Designing a nanobody against adenylate kinase

Adenylate kinase is the enzyme that interconverts ATP and AMP with ADP. The site addressed here spans a largely helical surface and a second patch rich in loops, both dotted with charged side chains. All structures and binding outcomes below come from computation, and none has been measured in an experiment.

The target sequence is: MILVFLGPPGAGKGTQAKRLAKEKGFVHISTGDILREAVQKGTPLGKKAKEYMERGELVPDDLIIALIEEVFPKHGNVIFDGFPRTVKQAEALDEMLEKKGLKVDHVLLFEVPDEVVIERLSGRRINPETGEVYHVKYNPPPPGVKVIQREDDKPEVIKKRLEVYREQTAPLIEYYKKKGILRIIDASKPVEEVYRQVLEVIGDGN

The starting nanobody, 114 residues long, is: DVQLQESGGGLVQAGGSLRLSCAASGSIFIFDTVGWWRQAPGKEREFVARISFEVGTELADSVKGRFTISIDSAENTLALQMNRLKPEDTAVYYCFAQRDIAYWGQGTQVTVSS

A model of the two together, with the target as the first chain:
């Protein structure tokens, strides 16, 4: 079973992907993780990707697909997270899978109202020493704990990130909707309820 | 913990150039985003430049065309090449690196004399 997770920043899709990977044995394919691992290992493809990354350039789609193929399992279930982000990338992924006799089975779109995203991210605080994450309303830091706010968690930056997300993702959502594989997840719900919805989509709710 | 240390600051005349470096205690490539912020006296810290490995390079409008951000993988350092410096560029420059959380350096002073 091949899954694609889509959603705006603050939707919690990475948390759900990691949990599904751990509990149901899905291979979690994150483009950030693949890039970091390939560069650290110094593979031929990792060395090519590193050249782009050093210059602050985007790694080309054909190189990303090749890196994905290096880690793609022979058997079992896969979650794609952070890729594809464009229709062109989605078409490249479909071509790669077709060569293996596979297809994307479900695209899970993690939907959340903009107001909820702004609240979740703008209230987020991080202990820079431990990495612990707090929220000024829902999980405040203990007294005396030093915390910081990410630069991209400021409300005006979040609004811009959401605008960019919608502009870039709308064609991709339409692409997958036209294929009949788009599934909506209500990501405004608590983490356990969101996971239950994910399990229902993949047919593991028995 | 990740440690970040800036170097290369100093005094330079307007129109001159400086190259800042930021050394990381671990591989720079483990992060999602690396970059530079600055703080002038009496002002809030402001964004200068960043590399986001999945998105690309972003520069503040005030430095576009003058500053270049890059990584020297042999030295495991983040670099900021600053050309055609102006007195307005006078600030403490902070390196940052982010994955789940952000790490900050101690800062390096850049002073541009007129």
């Amino acid at each position: 079973m091949i899954l694609v997770f889509l959603g705006p920043p603050g939707a919690g899709k990475g948390t759900q992907a990691k949990r599904l990977a751990k509990e149901k044995g899905f291979v979690h394919i994150s483009t950030g993780d693949i890039l970091r691992e390939a560069v650290q290992k110094g593979t031929p493809l990792g060395k090519k990707a590193k050249e782009y990354m050093e210059r602050g350039e985007l790694v080309p789609d054909d190189l990303i697909i090749a890196l994905i193929e290096e880690v793609f399992p022979k058997h079992g279930n896969v979650i794609f997270d952070g890729f594809p982000r464009t229709v062109k990338q989605a078409e490249a992924l479909d071509e790669m899978l077709e060569k293996k006799g596979l297809k994307v089975d479900h695209v899970l779109l993690f939907e959340v109202p903009d107001e909820v995203v702004i609240e979740r991210l703008s209230g987020r605080r991080i202990n820079p020493e431990t990495g612990e994450v707090y929220h000024v309303k829902y999980n405040p830091p203990p007294p005396g704990v030093k915390v910081i706010q990410r630069e991209d968690d400021k409300p005006e930056v979040i609004k811009k990130r959401l605008e960019v997300y919608r502009e870039q993702t709308a064609p991709l959502i339409e692409y997958y909707k036209k294929k009949g594989i788009l599934r909506i997840i209500d990501a405004s719900k608590p983490v356990e309820e969101v996971y239950r919805q994910v399990l229902e989509v993949i047919g593991d709710g028995n | 913990d990740v440690q970040l240390q800036e170097s290369g600051g100093g005094l330079v005349q307007a129109g001159g150039s400086l190259r800042l470096s930021c050394a990381a205690s671990g591989s720079i490539f483990i992060f999602d985003t690396v970059g530079w912020w600055r703080q002038a006296p009496g002002k809030e810290r402001e964004f200068v430049a960043r590399i986001s490995f999945e998105v690309g390079t972003e520069l503040a409008d005030s430095v576009k065309g003058r500053f270049t951000i890059s990584i020297d993988s042999a030295e495991n350092t983040l670099a900021l090449q600053m050309n055609r410096l102006k007195p307005e560029d006078t600030a403490v420059y902070y390196c940052f690196a982010q994955r789940d959380i952000a790490y900050w350096g101690q800062g390096t002073q850049v002073t541009v004399s007129s």

Numbering runs sequentially along each chain and follows no antibody scheme. At the start, the binder's F29 lies against target V39, K50, M53 and E54, and its F53 against target M53. Binder T57 and I71 make backbone hydrogen bonds with target G56 and E54, respectively. Binder D32, E54 and R99 form salt bridges with target R36, R85 and D33, in that order. Every mutation is in the binder, and each mutant is made from and compared with the incumbent, the best design so far.

What does E54→I do in CDR2? It is predicted to weaken binding, and no reliable pose emerges. The glutamate pairs with target R85 and hydrogen bonds to the backbone of target G32. An isoleucine side chain can do neither, which may explain the loss.

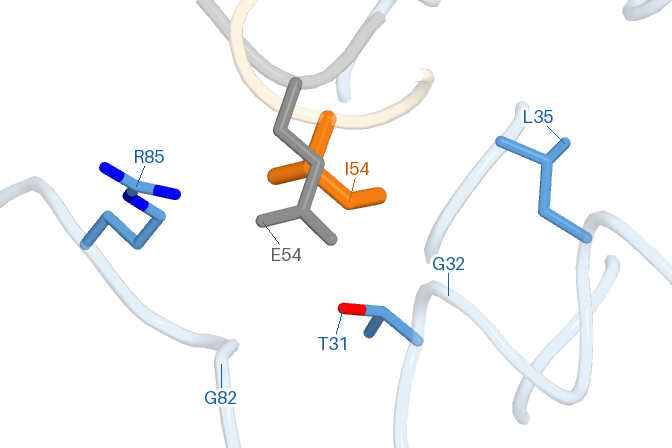
E54→I near target G32 and R85, with the old side chain gray, the new one orange and target residues blue. The close-ups each come from a single predicted structure, whose polar contacts are dashed; the discussion ignores those that don't recur across predictions.

What if E54→I comes with I30→K in CDR1 and A102→S in CDR3? Predicted binding is about unchanged. Binder I54 rests on target G32 without the glutamate's polar bonds, while K30 and S102 only graze the target. The bridge to target R85 therefore seems dispensable in some settings, though the contacts do not show what compensates.

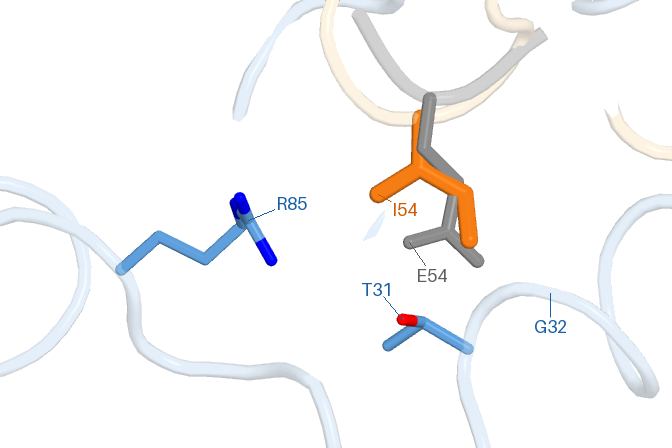
E54→I beside target T31, G32 and R85.

How do R50→K and E54→R in CDR2 fare with R99→E in CDR3? The combination is computed to be strongly unfavorable and yields no dependable pose. Two charges are reversed where the incumbent has salt bridges, so binder R54 could repel target R85, and binder E99 could repel target D33. Neither effect is isolated.

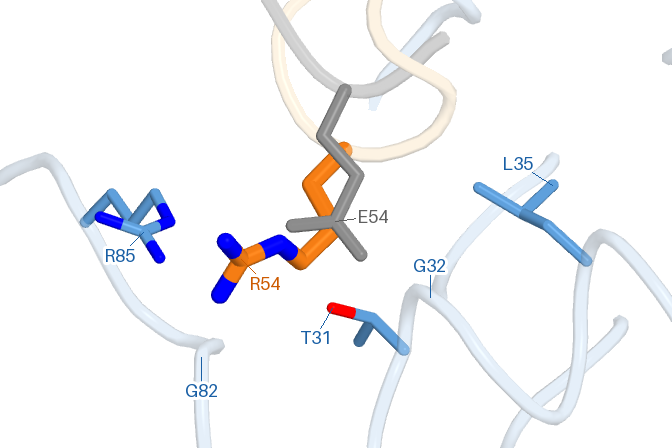
E54→R near target T31, G32 and R85.

What does A102→S do alone? It is computed to be roughly neutral. The alanine has no consistent partner, whereas the serine sits against target I126, and binder framework residues W37, F47 and W104 gain contacts with target R150, E151 and P128, respectively. Extra contacts need not improve a prediction.

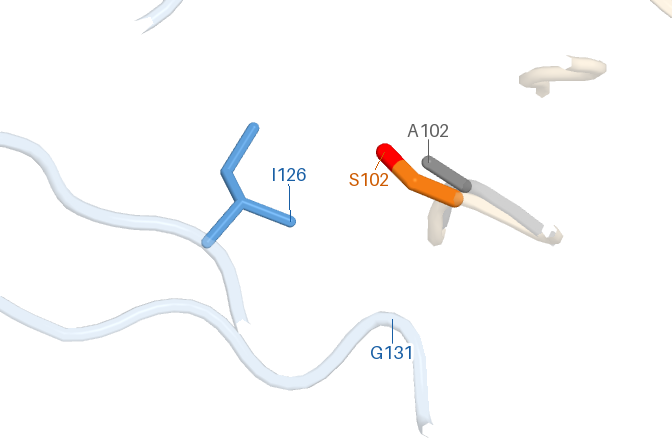
A102→S near target I126 and G131, with the old binder laid onto the new pose.

What follows from F53→I in CDR2? Predicted binding hardly moves. The isoleucine gives up the ring's contact with target M53 and only brushes target G32, L35, R36 and L58, while binder E54 loses its hydrogen bond to target G32. An aromatic ring appears optional here.

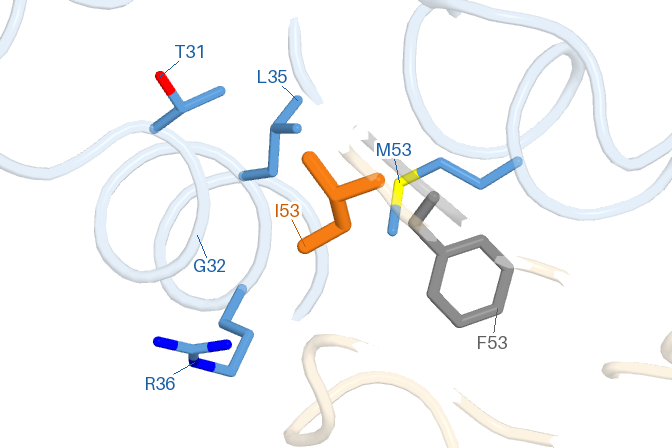
F53→I among target G32, L35, R36 and M53.

What happens when I30→K and R50→K join Q98→E in CDR3? This mutant is predicted to strengthen binding and becomes the incumbent, carrying all three mutations forward. Binder E98 turns simple contact with target R150 into a salt bridge. Binder K50 pairs with target D152, where the arginine had no steady partner, and K30 remains peripheral. Charge pairing is a plausible cause, but the credit cannot be divided.

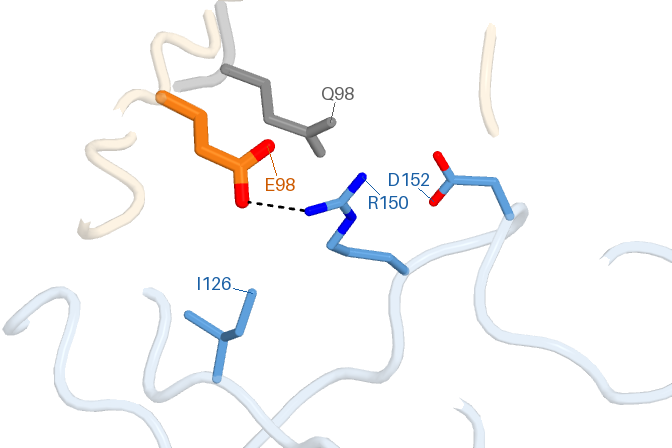
Q98→E with target I126, R150 and D152.

How does the new incumbent respond to F29→Y in CDR1, together with F53→L and R99→E? The mutant is predicted to weaken binding sharply, and its placement is uncertain. Tyrosine adds a hydroxyl to a ring lying against target V39 and M53, and the charge reversal at binder position 99 recurs. Either could be costly, and the leucine cannot be cleared.

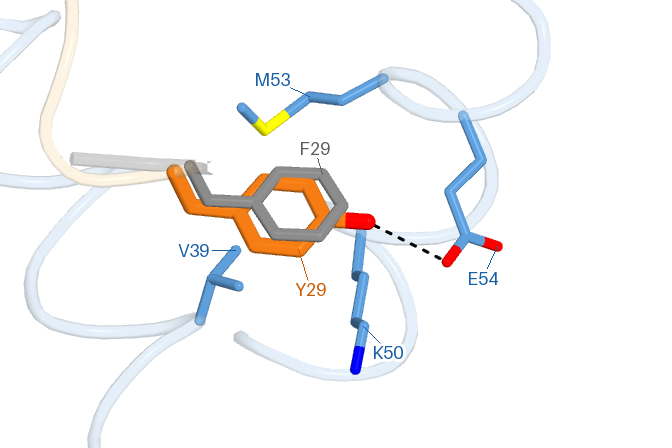
F29→Y near target V39, K50, M53 and E54.

What about F31→Y in CDR1? The computed effect is negligible. Both rings make only glancing contact with target R36, so the added hydroxyl probably has little to gain or disturb.

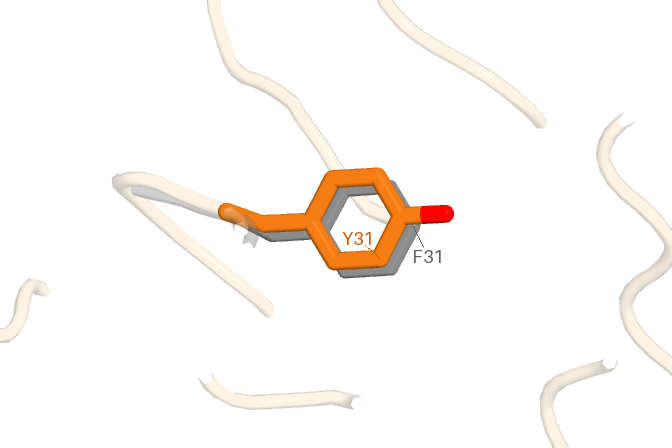
F31→Y, with no target residue close enough to be drawn.

What does E98→G do in CDR3? It is computed to be unfavorable. Glycine removes the salt bridge to target R150. Binder K50 also loses target D152, and binder A102 and W104 lose target I126 and P128, although binder E54 gains a hydrogen bond to target T31. This single mutation suggests that the glutamate helps hold the surrounding patch together.

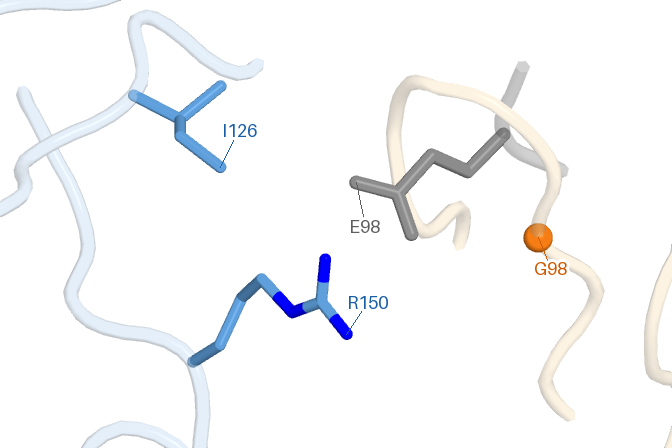
E98→G near target I126 and R150.

How does a mutant with F29→L, K30→I and E98→Q compare? It is predicted to weaken binding. Binder L29 keeps the ring's partners and I30 settles against target R36, but Q98 offers target R150 a hydrogen bond in place of a salt bridge. Binder T57 also loses its backbone-to-backbone bond with target G56. The missing charge may matter, though it is not tested alone.

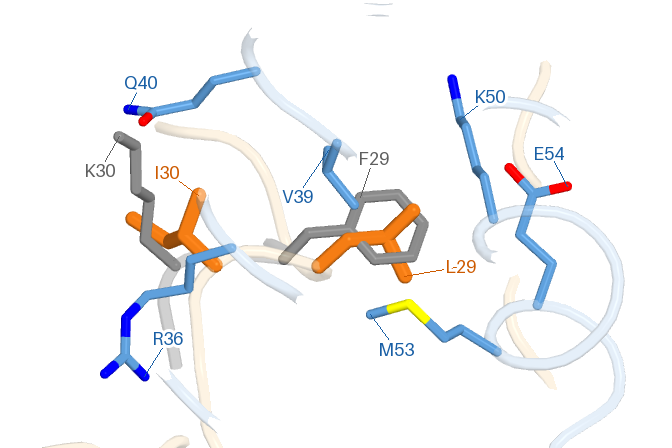
F29→L and K30→I with target R36, V39, K50, M53 and E54.

What comes of K30→I with E98→L and I101→V in CDR3? The set is computed to be highly unfavorable, with no trustworthy pose. Leucine cannot balance the charge of target R150, and valine shortens a side chain that lay against target G131 at the start. The first fits the glycine result, but either may contribute.

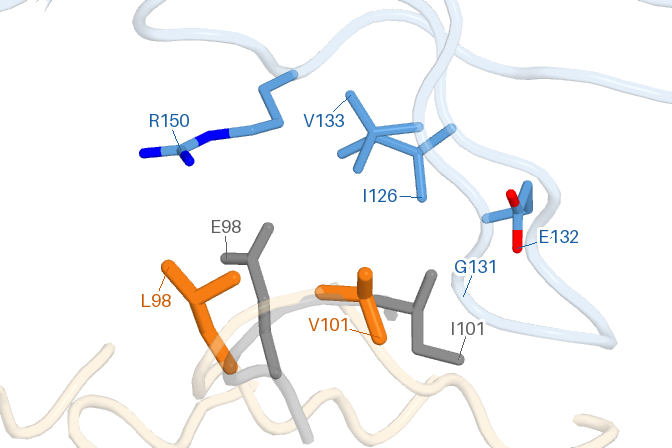
I101→V and E98→L near target I126, G131 and R150.

What is the effect of V55→R in CDR2? It is predicted to strengthen binding, and the mutant takes over as incumbent. The valine only skims target L58, while the arginine lies near the like-charged target R85. Elsewhere, binder R45 gains contact with target P128, and binder K50 comes close to another positive charge, target R150. These contacts do not readily explain the gain.

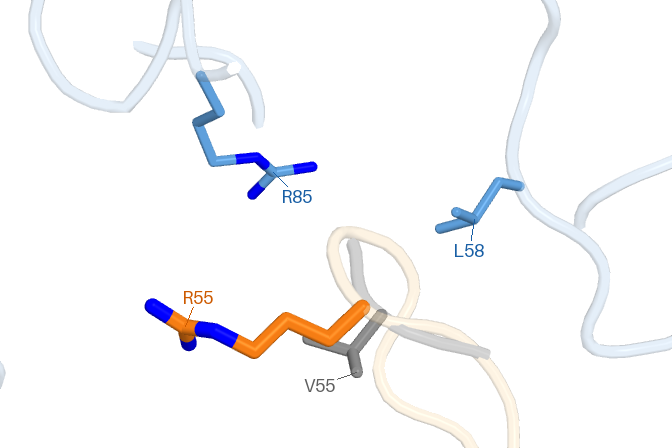
V55→R beside target L58 and R85.

How do K30→N, F53→L and E98→Y perform together? They are predicted to weaken binding greatly, leaving no credible pose. Binder position 30 is peripheral and position 53 has tolerated isoleucine, so suspicion falls on the bulky, uncharged tyrosine replacing the partner of target R150. That remains an inference.

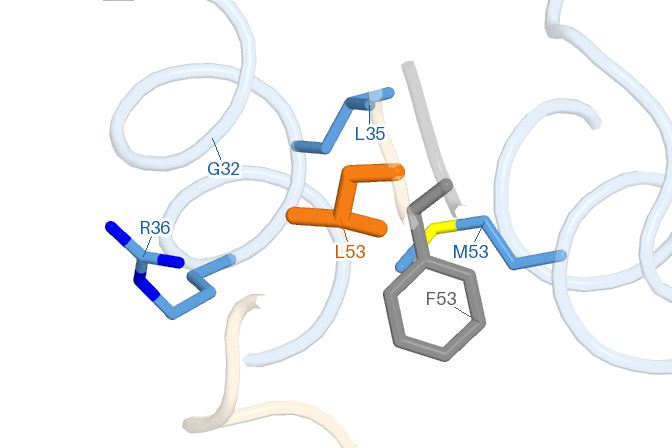
F53→L near target G32, L35, R36 and M53.

What happens with D32→E in CDR1, G56→S in CDR2 and D100→E in CDR3? The mutant is computed to be markedly unfavorable, and it docks differently. Binder E32 pairs with target R85, where the aspartate paired with target R36. Binder E100 moves from near target K18 to target T31 and Q89, and binder S56 makes a backbone hydrogen bond to target R150. Even conservative mutations, taken together, can rearrange a modelled interface.

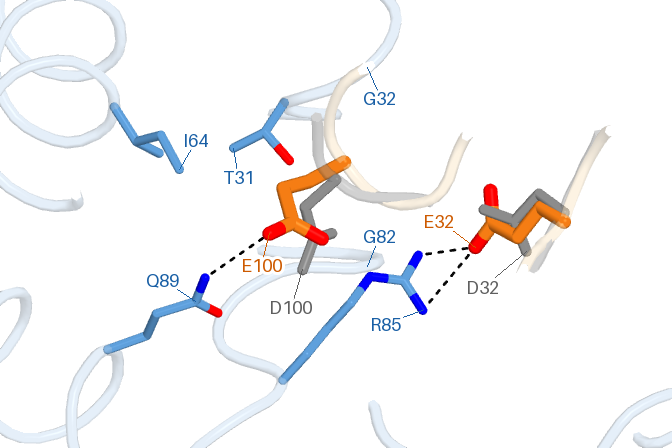
D100→E and D32→E near target T31, R85 and Q89, with the old binder laid onto the new pose.

What about D32→W, D100→Q and A102→R? This mutant is predicted to weaken binding severely, and no convincing pose is found. It removes the salt bridge to target R36 and an acid near target K18, and adds bulk near target I126. Poor charge matching and crowding are both possible causes.

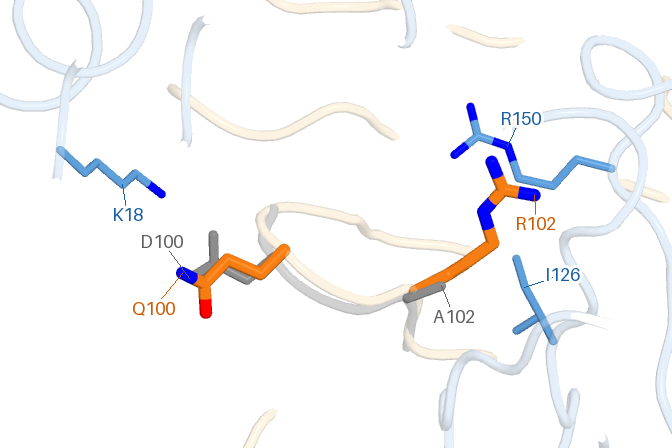
D100→Q and A102→R near target K18, I126 and R150, with the mutant laid onto the earlier design's pose.

How does the incumbent take F29→S, K50→R and E98→A? The result is computed to be very unfavorable, without a well-defined pose. Serine strips away the hydrophobic ring that covers target V39 and M53, and alanine removes the charge facing target R150. Contacts on both patches are lost at once, so the result says little about the arginine.

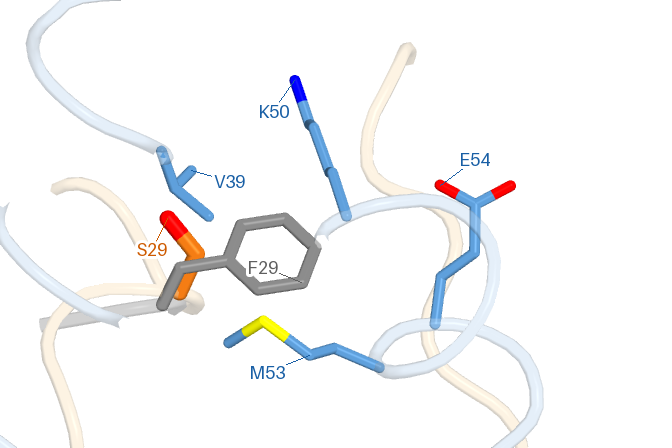
F29→S near target V39, K50, M53 and E54, with the mutant laid onto the earlier design's pose.

What does E58→A do in CDR2? Predicted binding stays much the same, so the incumbent stands. Neither side chain has a lasting contact with the target, which fits the lack of effect.

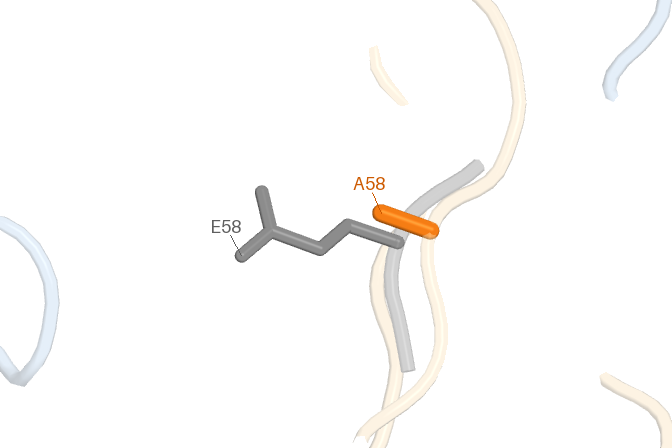
E58→A, with no target residue near enough to be drawn.

What if E58→A is combined with K50→R and A102→S? The combination is computed to be favorable and becomes the incumbent. Binder R50 is only lightly in touch with target D152, and binder R55 takes over that salt bridge, leaving target R85. Binder A58 still has no steady partner, and S102 grazes target I126 and G131. The new pairing may help, but since E58→A and A102→S were each about neutral alone and K50→R is never isolated, no single mutation earns the credit.

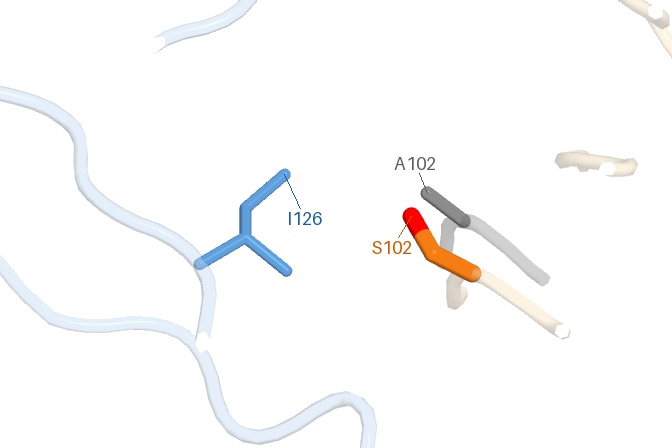
A102→S beside target I126.

This incumbent is the best design overall. It carries I30→K, V55→R, E58→A, Q98→E and A102→S, with position 50 back to arginine. It is predicted to bind far more strongly than the start, although its modelled interface is only moderately certain.

Its sequence is: DVQLQESGGGLVQAGGSLRLSCAASGSIFKFDTVGWWRQAPGKEREFVARISFERGTALADSVKGRFTISIDSAENTLALQMNRLKPEDTAVYYCFAERDISYWGQGTQVTVSS

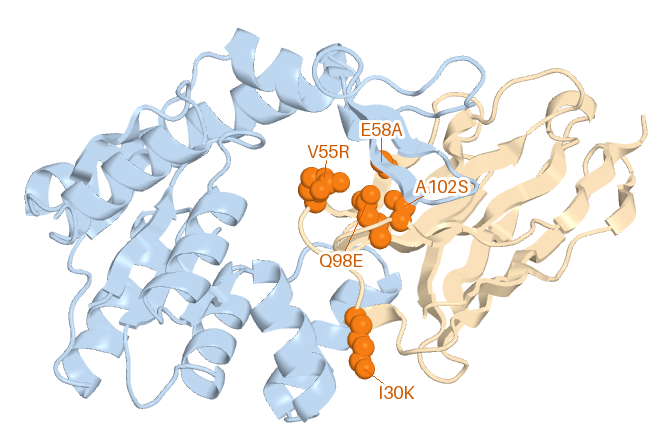
The whole final complex, with the target pale blue, the binder pale orange and side chains that differ from the start as orange spheres.

The predictions most clearly favor glutamate at binder position 98, facing target R150, since every mutant that replaces it fares worse. They also favor arginine at binder position 55 and a positive partner for target D152, supplied first by binder K50 and later by R55. Acids at binder positions 32 and 100 meet target R36 and K18 in the best design, though neither is tested alone.

On the helical surface, the favored designs keep phenylalanine at binder position 29 against target V39 and M53, along with hydrogen bonds from binder T57 to target G56 and from binder I71 and S73 to target E54. Glutamate is the safer choice at binder position 54, although isoleucine is tolerated in one combination. Binder positions 31, 53, 58 and 102 accept the single substitutions tried. The predictions argue against removing the charge at binder position 98 and, less firmly because these mutations come in groups, against charge reversals at 54 or 99, polar replacements at 29, and bulky side chains at 32 or 102.